The target is the anti-sigma factor antagonist from Chryseomicrobium.

Target sequence: MLSTIEKVGDQTLIVRLQGELDHHTIKTLRKEISFCLVTQPIKMLVWDLKHVSFMDSSGIGLILGRIREMEPFGGQTMIVHANTTIRKIFSYAGLTSLIVTEDREIQVVGKEVQG

Starting minibinder sequence: SIVEEVEALEEKIKEVAKTYDAEKDEEAVAELAGVFMEAEAKGLLNPEIDKALQKAFRTYMELGREVGKQARLKAKKELGVNN

Structure prediction before any mutation:
């Protein structure tokens, strides 16, 4: 399975990472995501990690770099299906609030957010 | 030591942020994440290492507003998008 980048509506980008993510694949994804962010009015970036079997440290850089890229322009990020390693890194970085539970993941992926 | 590695990477993160080079900036935080991931896998984490990692990741995020803005501008130029 290959990772995918999907635009939902006019302002949401969903990145579904899949399989083993090495440095070369991460570099390609970075360019594709940045292209979407600079050419389209994206306000919400969703990372779906459900099918990631392995992600090296380059994948962490990809995600954190995009969070910083979104912040100055008022964009929001959500992470669904984060594993324990990613949860710990986000705890260090002060980003735990961006991690969504499974119940809220259903709401984010398929429907509008309900409080 | 692992703490010394983390502290050196925090200083590298600060220095790379001044260049506004998005690829090098992401590589620096990836190196930091790699140190965490190796320590976690080997069962070597302790409160001193946790504290150093928290400080280094927070430093990366706190430099972010201007670095992120400049990264987007560089990406526009690399992709040929002019506004």
């Amino acid at each position: 399975m290959l990772s995918t980048i999907e635009k939902v509506g006019d302002q949401t980008l969903i990145v579904r990472l899949q399989g083993e993510l090495d440095h070369h694949t991460i570099k390609t994804l970075r360019k594709e995501i940045s292209f979407c962010l600079v050419t389209q009015p994206i306000k919400m970036l969703v990372w779906d990690l459900k099918h990631v079997s392995f992600m090296d440290s380059s994948g962490i850089g990809l995600i954190l770099g995009r969070i910083r890229e979104m912040e100055p322009f008022g964009g929001q990020t959500m992470i669904v299906h984060a594993n324990t390693t990613i949860r710990k890194i986000f705890s260090y970085a002060g980003l735990t609030s961006l991690i969504v539970t499974e119940d809220r993941e259903i709401q984010v992926v398929g429907k509008e957010v309900q409080g | 030591s692992i703490v010394e590695e983390v502290e050196a990477l925090e200083e590298k993160i600060k220095e790379v942020a001044k260049t506004y080079d998005a690829e090098k900036d992401e590589e620096a935080v990836a190196e930091l994440a790699g140190v965490f991931m190796e320590a976690e896998a080997k069962g070597l984490l302790n409160p001193e290492i946790d504290k150093a990692l928290q400080k280094a990741f927070r430093t990366y995020m706190e430099l972010g507003r201007e670095v992120g803005k400049q990264a987007r501008l560089k990406a526009k130029k690399e992709l040929g998008v002019n506004n």

All structures and outcomes were computed, so every statement about binding reflects a prediction for the interface rather than a measurement.

## Round 1: Val67

The mutation p.Val67Ala, in the binder's third helix, was predicted to leave binding unchanged. Valine had rested against target Arg68, which the shorter alanine only grazed, suggesting that this contact mattered little. The starting design remained the incumbent.

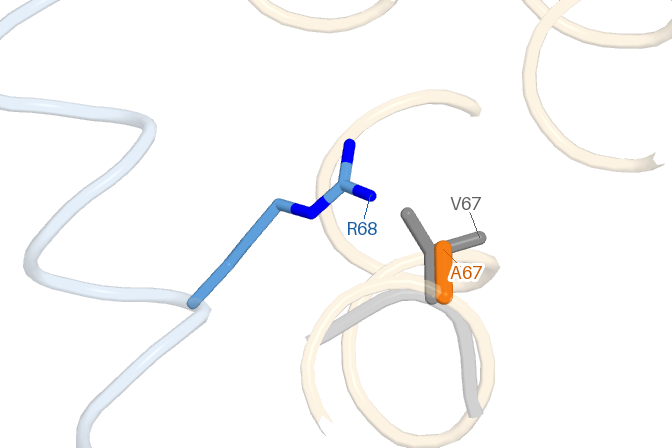
The p.Val67Ala site beside target Arg68, with the old side chain in gray, the new one in orange and target residues in blue. Here and below, any dashes link polar atoms that lie close in one sampled model; a bond that most other predictions lack is treated as absent in the text.

## Round 2: Asp50

Predicted binding held steady with p.Asp50Glu, also in the third helix. Like aspartate, glutamate lay against target Tyr92 and hydrogen-bonded to it, but the longer side chain also formed a salt bridge with target Lys88. That added pairing brought no evident benefit, and Asp50 stayed.

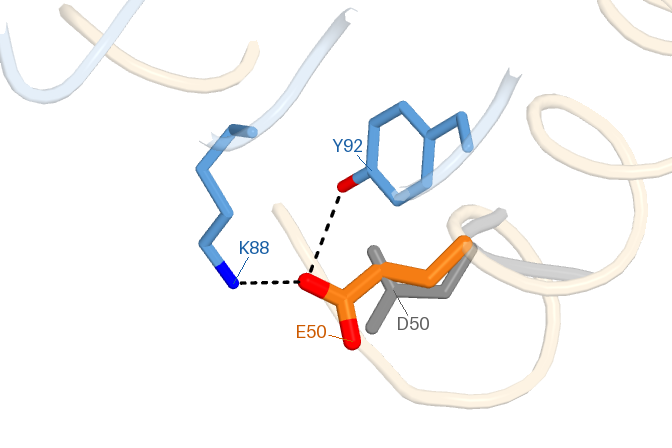
The p.Asp50Glu site with target Lys88 and Tyr92.

## Round 3: Arg58

The third-helix mutation p.Arg58Gln had no appreciable effect on predicted binding and was set aside. Arginine had hydrogen-bonded to the backbone of target Tyr92 and touched Ala93 and Gly94. Glutamine kept only the Ala93 contact, so the others appeared dispensable.

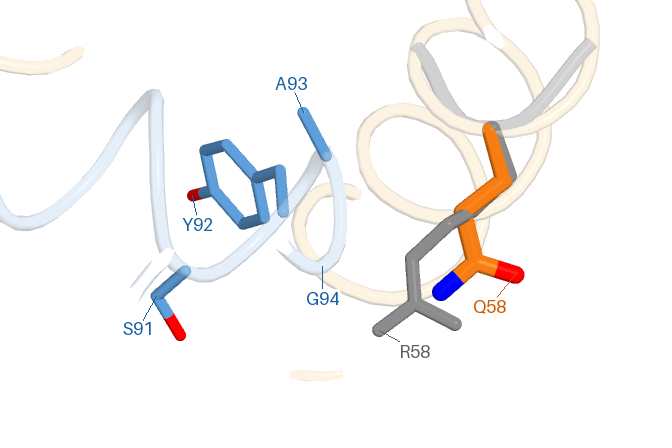
The p.Arg58Gln site with target Ser91, Tyr92, Ala93 and Gly94.

## Round 4: Leu79

Near the end of the third helix, p.Leu79Tyr was predicted to bind about as well as the incumbent. Both side chains leaned on target Phe35, and the aromatic ring found no further partner. Leucine was retained.

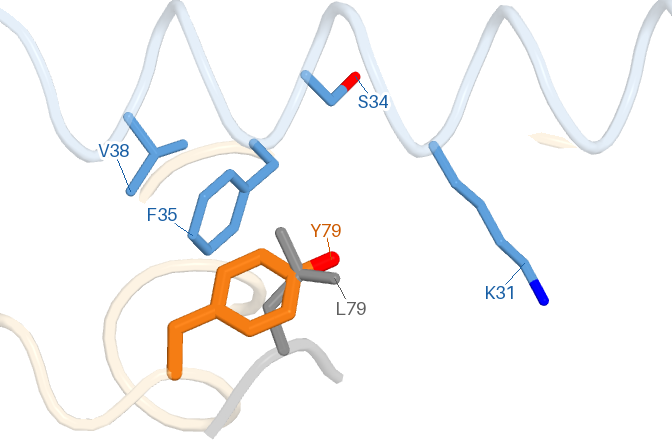
The p.Leu79Tyr site with target Lys31, Ser34, Phe35 and Val38.

## Round 5: Glu40

In the binder's second helix, p.Glu40Met made no clear difference to predicted binding. Glutamate had hydrogen-bonded to target Thr85, whereas the nonpolar methionine merely brushed it. The bond seemed to contribute little, and the incumbent stood.

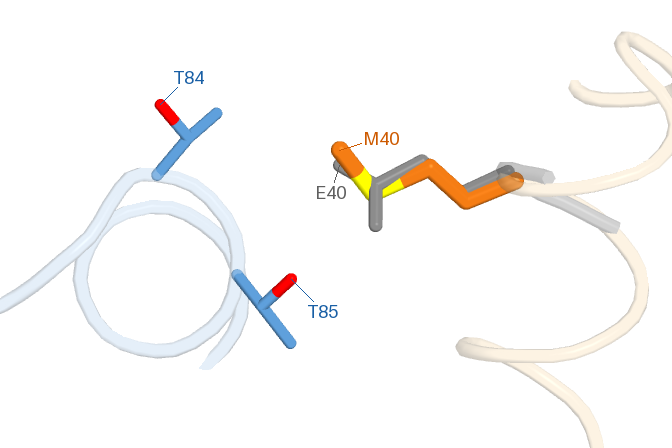
The p.Glu40Met site with target Thr84 and Thr85.

## Round 6: Arg72

The third-helix mutation p.Arg72Met was predicted to strengthen binding and gave a new incumbent. Arginine had contacted only target Phe73; methionine kept that contact and settled against Leu37, Val38 and Glu69 as well. A flexible, uncharged side chain probably suited this largely hydrophobic patch better than a charged one.

Elsewhere, binder Lys69 reached target Phe73, and the backbone of binder Gly64 hydrogen-bonded to target Arg68. Binder Met37 and Val67 lost touch with target Asp56 and Arg68, respectively, and binder Glu26 came close to the like charge of target Glu69.

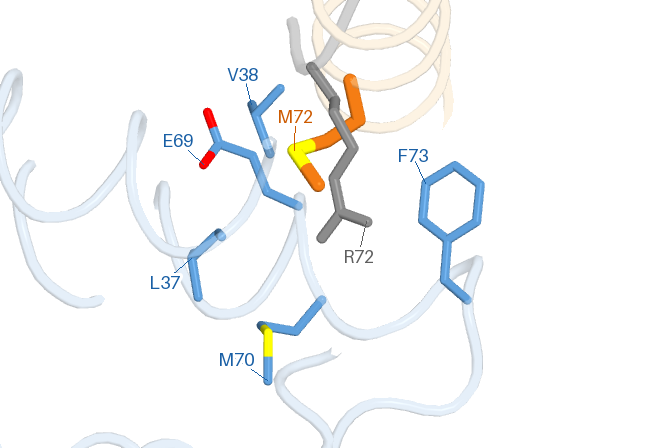
The p.Arg72Met site with target Leu37, Val38, Glu69, Met70 and Phe73.

## Round 7: Arg58

Tested on the Met72 incumbent, p.Arg58Gln again left predicted binding where it was. As before, glutamine stayed against target Ala93 but gave up the Gly94 contact and the hydrogen bond to the Tyr92 backbone. Arg58 was kept.

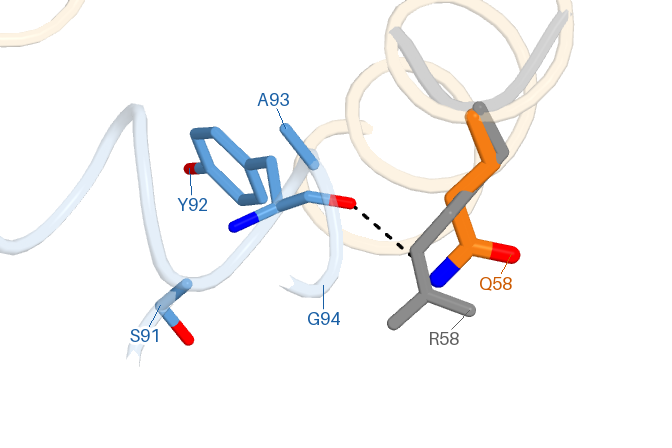
The p.Arg58Gln site with target Ser91, Tyr92, Ala93 and Gly94.

## Round 8: Glu26

The second-helix mutation p.Glu26Gln was predicted to weaken binding and was discarded. Glutamate had formed salt bridges with target Arg30 and Arg66 while lying against Arg30 and Gly65. Glutamine hydrogen-bonded to Arg66 and touched Gly61 and Leu62 instead. Losing the charge pairing probably outweighed any relief from repulsion by target Glu69.

Binder Met37 regained target Asp56, but binder Lys69 and Leu73 parted from target Phe73, and the Gly64 backbone bond to target Arg68 disappeared.

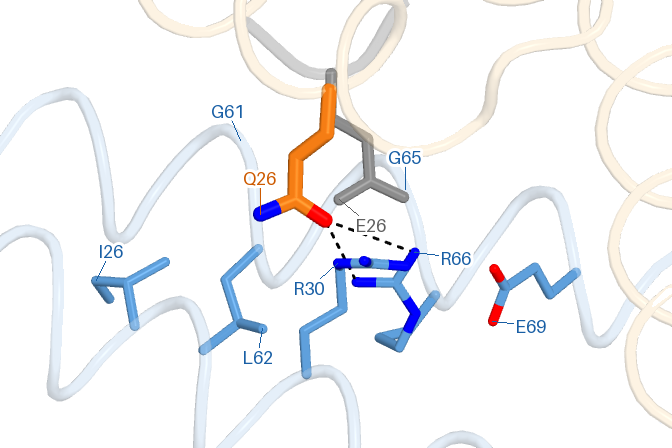
The p.Glu26Gln site with target Arg30, Gly61, Leu62, Gly65, Arg66 and Glu69.

## Round 9: Val29

With p.Val29His in the second helix, predicted binding weakened, so valine stayed. Valine had only skimmed target Gly61 and Leu64, whereas histidine pressed against Ile60 and Leu64. Binder Ala33 and Met37 also gained contacts with target Ser57 and Asp56, respectively. These additions did not explain the decline, although a polar ring may be poorly suited to such aliphatic neighbours.

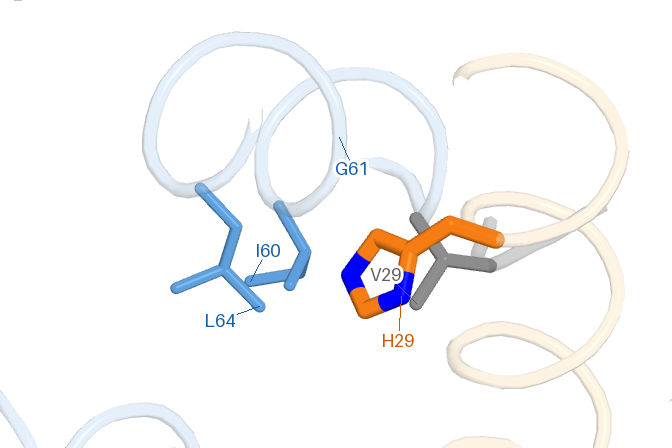
The p.Val29His site with target Ile60, Gly61 and Leu64.

## Round 10: Asp50

On the Met72 incumbent, p.Asp50Glu was predicted neither to strengthen nor to weaken binding. Glutamate once more preserved the interactions with target Tyr92 and added a salt bridge to Lys88. The cost of pulling charged groups from water may have offset their attraction, and the mutation was not adopted.

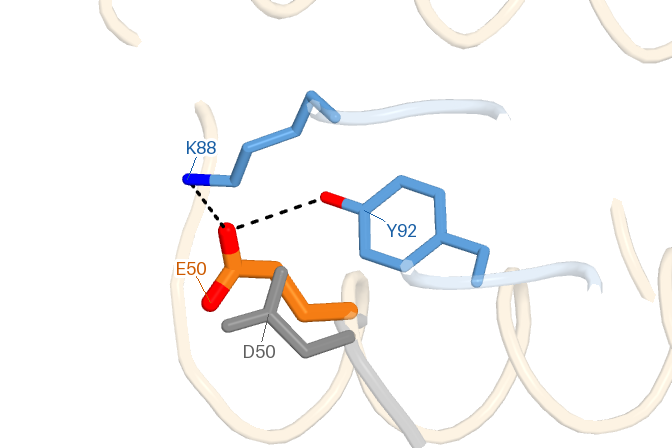
The p.Asp50Glu site with target Lys88 and Tyr92.

## Round 11: Phe36

Weaker binding was predicted for p.Phe36Leu, in the second helix, and the incumbent remained. Phenylalanine had spanned target Thr85, Lys88, Ile89 and Tyr92, but leucine reached only Ile89 and Tyr92. Binder Leu45 picked up target Lys88, while binder Glu40 lost its close fit against Thr85. The broad aromatic ring apparently covered this helical surface in a way the smaller side chain could not.

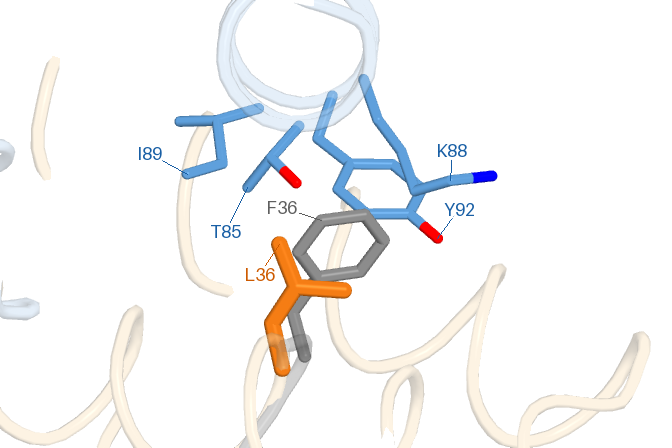
The p.Phe36Leu site with target Thr85, Lys88, Ile89 and Tyr92.

## Round 12: Ala33

Another second-helix mutation, p.Ala33Tyr, was predicted to weaken binding and was dropped. Alanine had sat against target Ile60. Tyrosine also touched Met55, Asp56, Ser57 and Ile89, and hydrogen-bonded to the Met55 backbone. However, target Ser57 lost its hydrogen bond with the binder's Ala30 backbone and its contact with Met37, and binder Glu40 no longer nestled against target Thr85. The bulky ring probably disturbed the close seating of the helix.

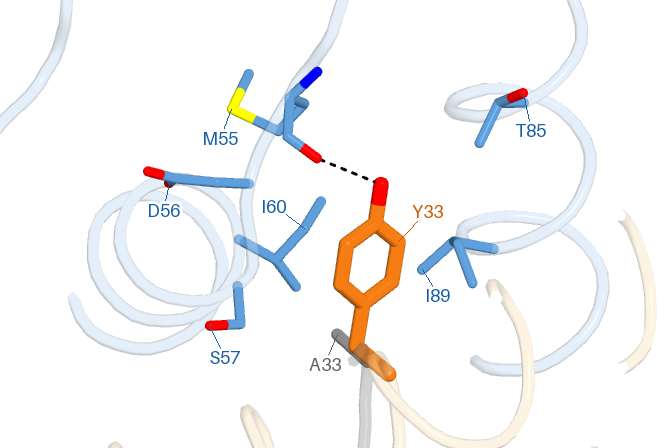
The p.Ala33Tyr site with target Met55, Asp56, Ser57, Ile60, Thr85 and Ile89.

## Round 13: Leu45

In the loop between the binder's second and third helices, p.Leu45Met left predicted binding essentially unaltered and was not kept. Either side chain made only glancing contact with target Tyr92, consistent with a peripheral position. Binder Met61 gained a contact with target Ala93, while binder Glu40 fitted less closely against target Thr85.

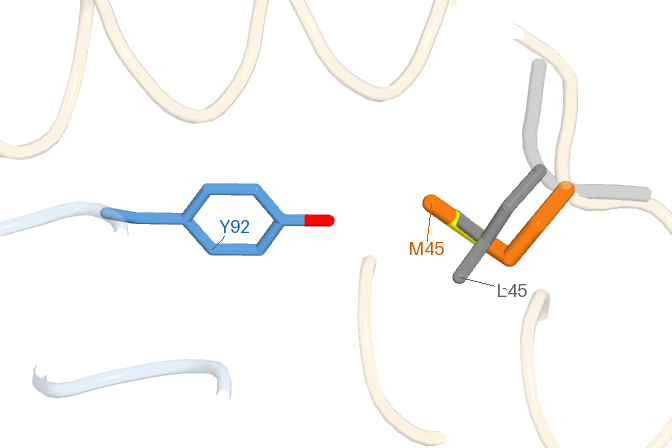
The p.Leu45Met site with target Tyr92.

## Round 14: Asp25

The second-helix mutation p.Asp25Leu was predicted to strengthen binding, and this variant became the incumbent. Aspartate had formed a salt bridge with target Arg68, whereas leucine had no persistent partner on the target. Arg68 also lost hydrogen bonds with binder Tyr60 and the Gly64 backbone, but gained one with the backbone of binder Met61, whose side chain now touched target Ala93.

Direct contacts therefore did not explain the gain. Releasing Arg68 may have let it settle differently against the third helix, or leucine, a better helix former than aspartate, may have steadied the binder.

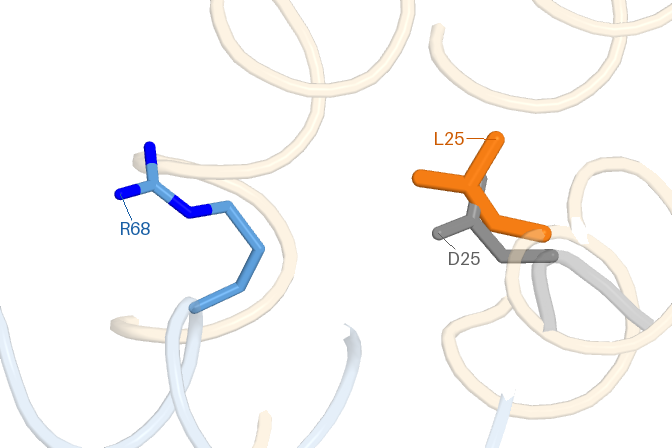
The p.Asp25Leu site with target Arg68.

## Round 15: Val29

Predicted binding was little affected by p.Val29Ile, and valine was retained. In this incumbent, valine rested on target Leu64, while isoleucine only brushed Gly61 and Leu64. Binder Arg58 also lost contact with target Gly94. Unlike histidine, isoleucine preserved the aliphatic character of the position, which may explain why it was tolerated.

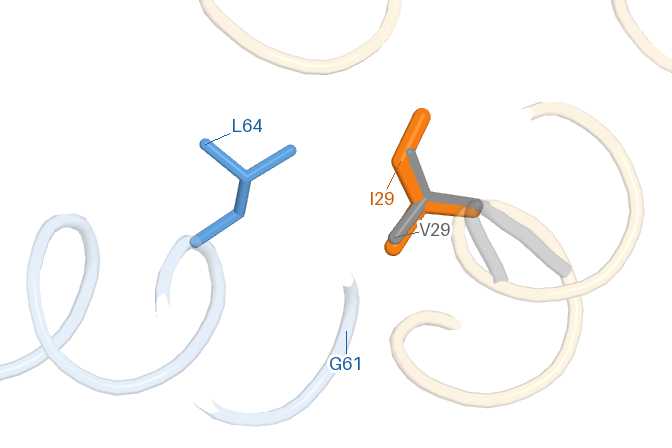
The p.Val29Ile site with target Gly61 and Leu64.

## Round 16: Leu79

The p.Leu79Asn variant roughly matched the incumbent in predicted binding and did not replace it. Leucine had touched target Phe35 and Val38, and the polar asparagine kept only Val38. Binder Ala30 and Arg58 lost contact with target Ser58 and Gly94, respectively. Together with the tyrosine result, this suggested a permissive position at the edge of the interface.

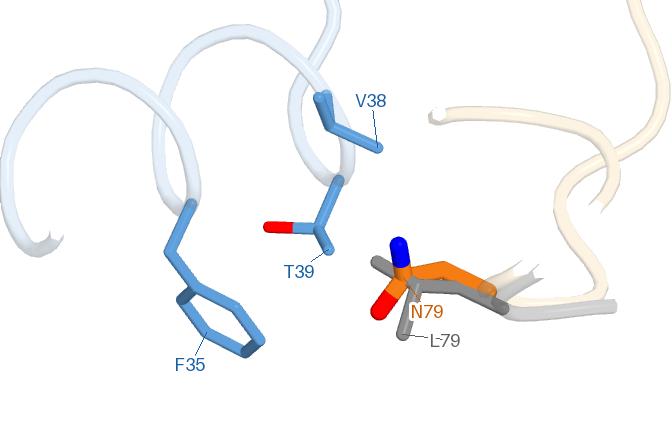
The p.Leu79Asn site with target Phe35, Val38 and Thr39.

## Round 17: Ala30

No clear change in binding was predicted for p.Ala30Asn, in the second helix. Asparagine preserved both the hydrogen bond from the binder's backbone to target Ser57 and the contact with Ser58. It also lay against Ser57 and hydrogen-bonded to the target's Gly61 backbone, perhaps merely replacing bonds to water. Alanine stayed.

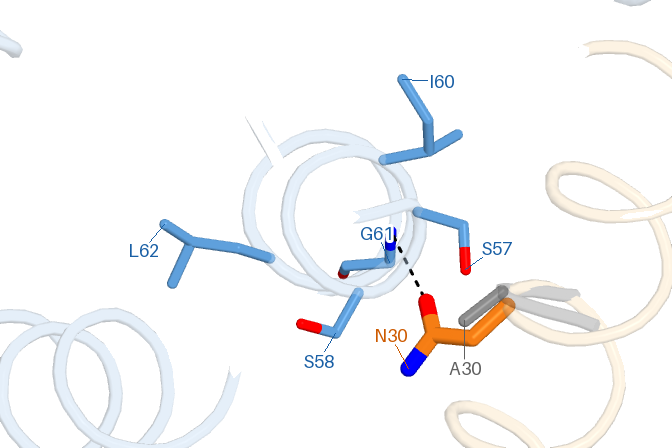
The p.Ala30Asn site with target Ser57, Ser58, Ile60, Gly61 and Leu62.

## Final design and target preferences

The best design carried p.Arg72Met and p.Asp25Leu. It was predicted to bind far more strongly than the starting design, and its interface was modelled with confidence.

Final sequence: SIVEEVEALEEKIKEVAKTYDAEKLEEAVAELAGVFMEAEAKGLLNPEIDKALQKAFRTYMELGREVGKQAMLKAKKELGVNN

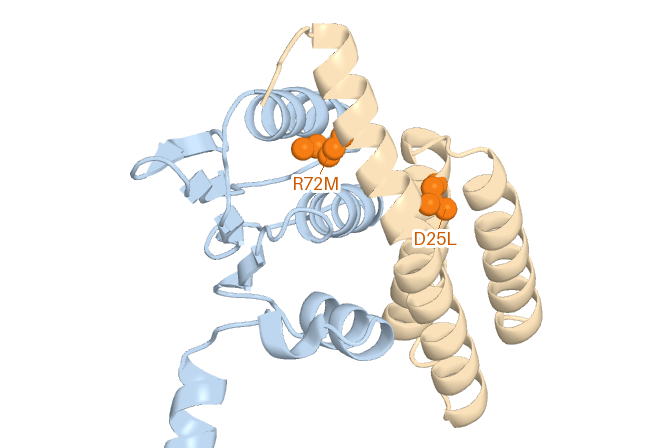
The whole final complex, with the target in pale blue, the binder in pale orange and the side chains that differ from the start as orange spheres.

On the binder's second helix, the predictions favored a negative charge at position 26 to pair with target Arg30 and Arg66, and a broad aromatic ring at 36 over target Thr85, Lys88, Ile89 and Tyr92. They also favored a small residue at 33 against target Ile60 and an aliphatic one at 29 near target Leu64. At 25, leucine was preferred to aspartate despite the lost salt bridge.

On the third helix, the predictions favored methionine over arginine at 72, facing target Leu37, Val38 and Phe73. Binder Leu53, Gln54, Phe57, Tyr60 and Met61 together covered target Leu64, Arg68, Ile89, Tyr92, Ala93 and Leu95, although their importance was not tested. Binder positions 30, 40, 45, 50, 58, 67 and 79 tolerated the substitutions tried without gaining from them.

The changes to avoid, according to the predictions, were neutralizing Glu26, shrinking Phe36 and placing bulky polar rings at 29 or 33. Extra hydrogen bonds or salt bridges did not by themselves strengthen predicted binding; the models favored side chains that matched the local shape and chemistry while leaving neighbouring contacts largely intact.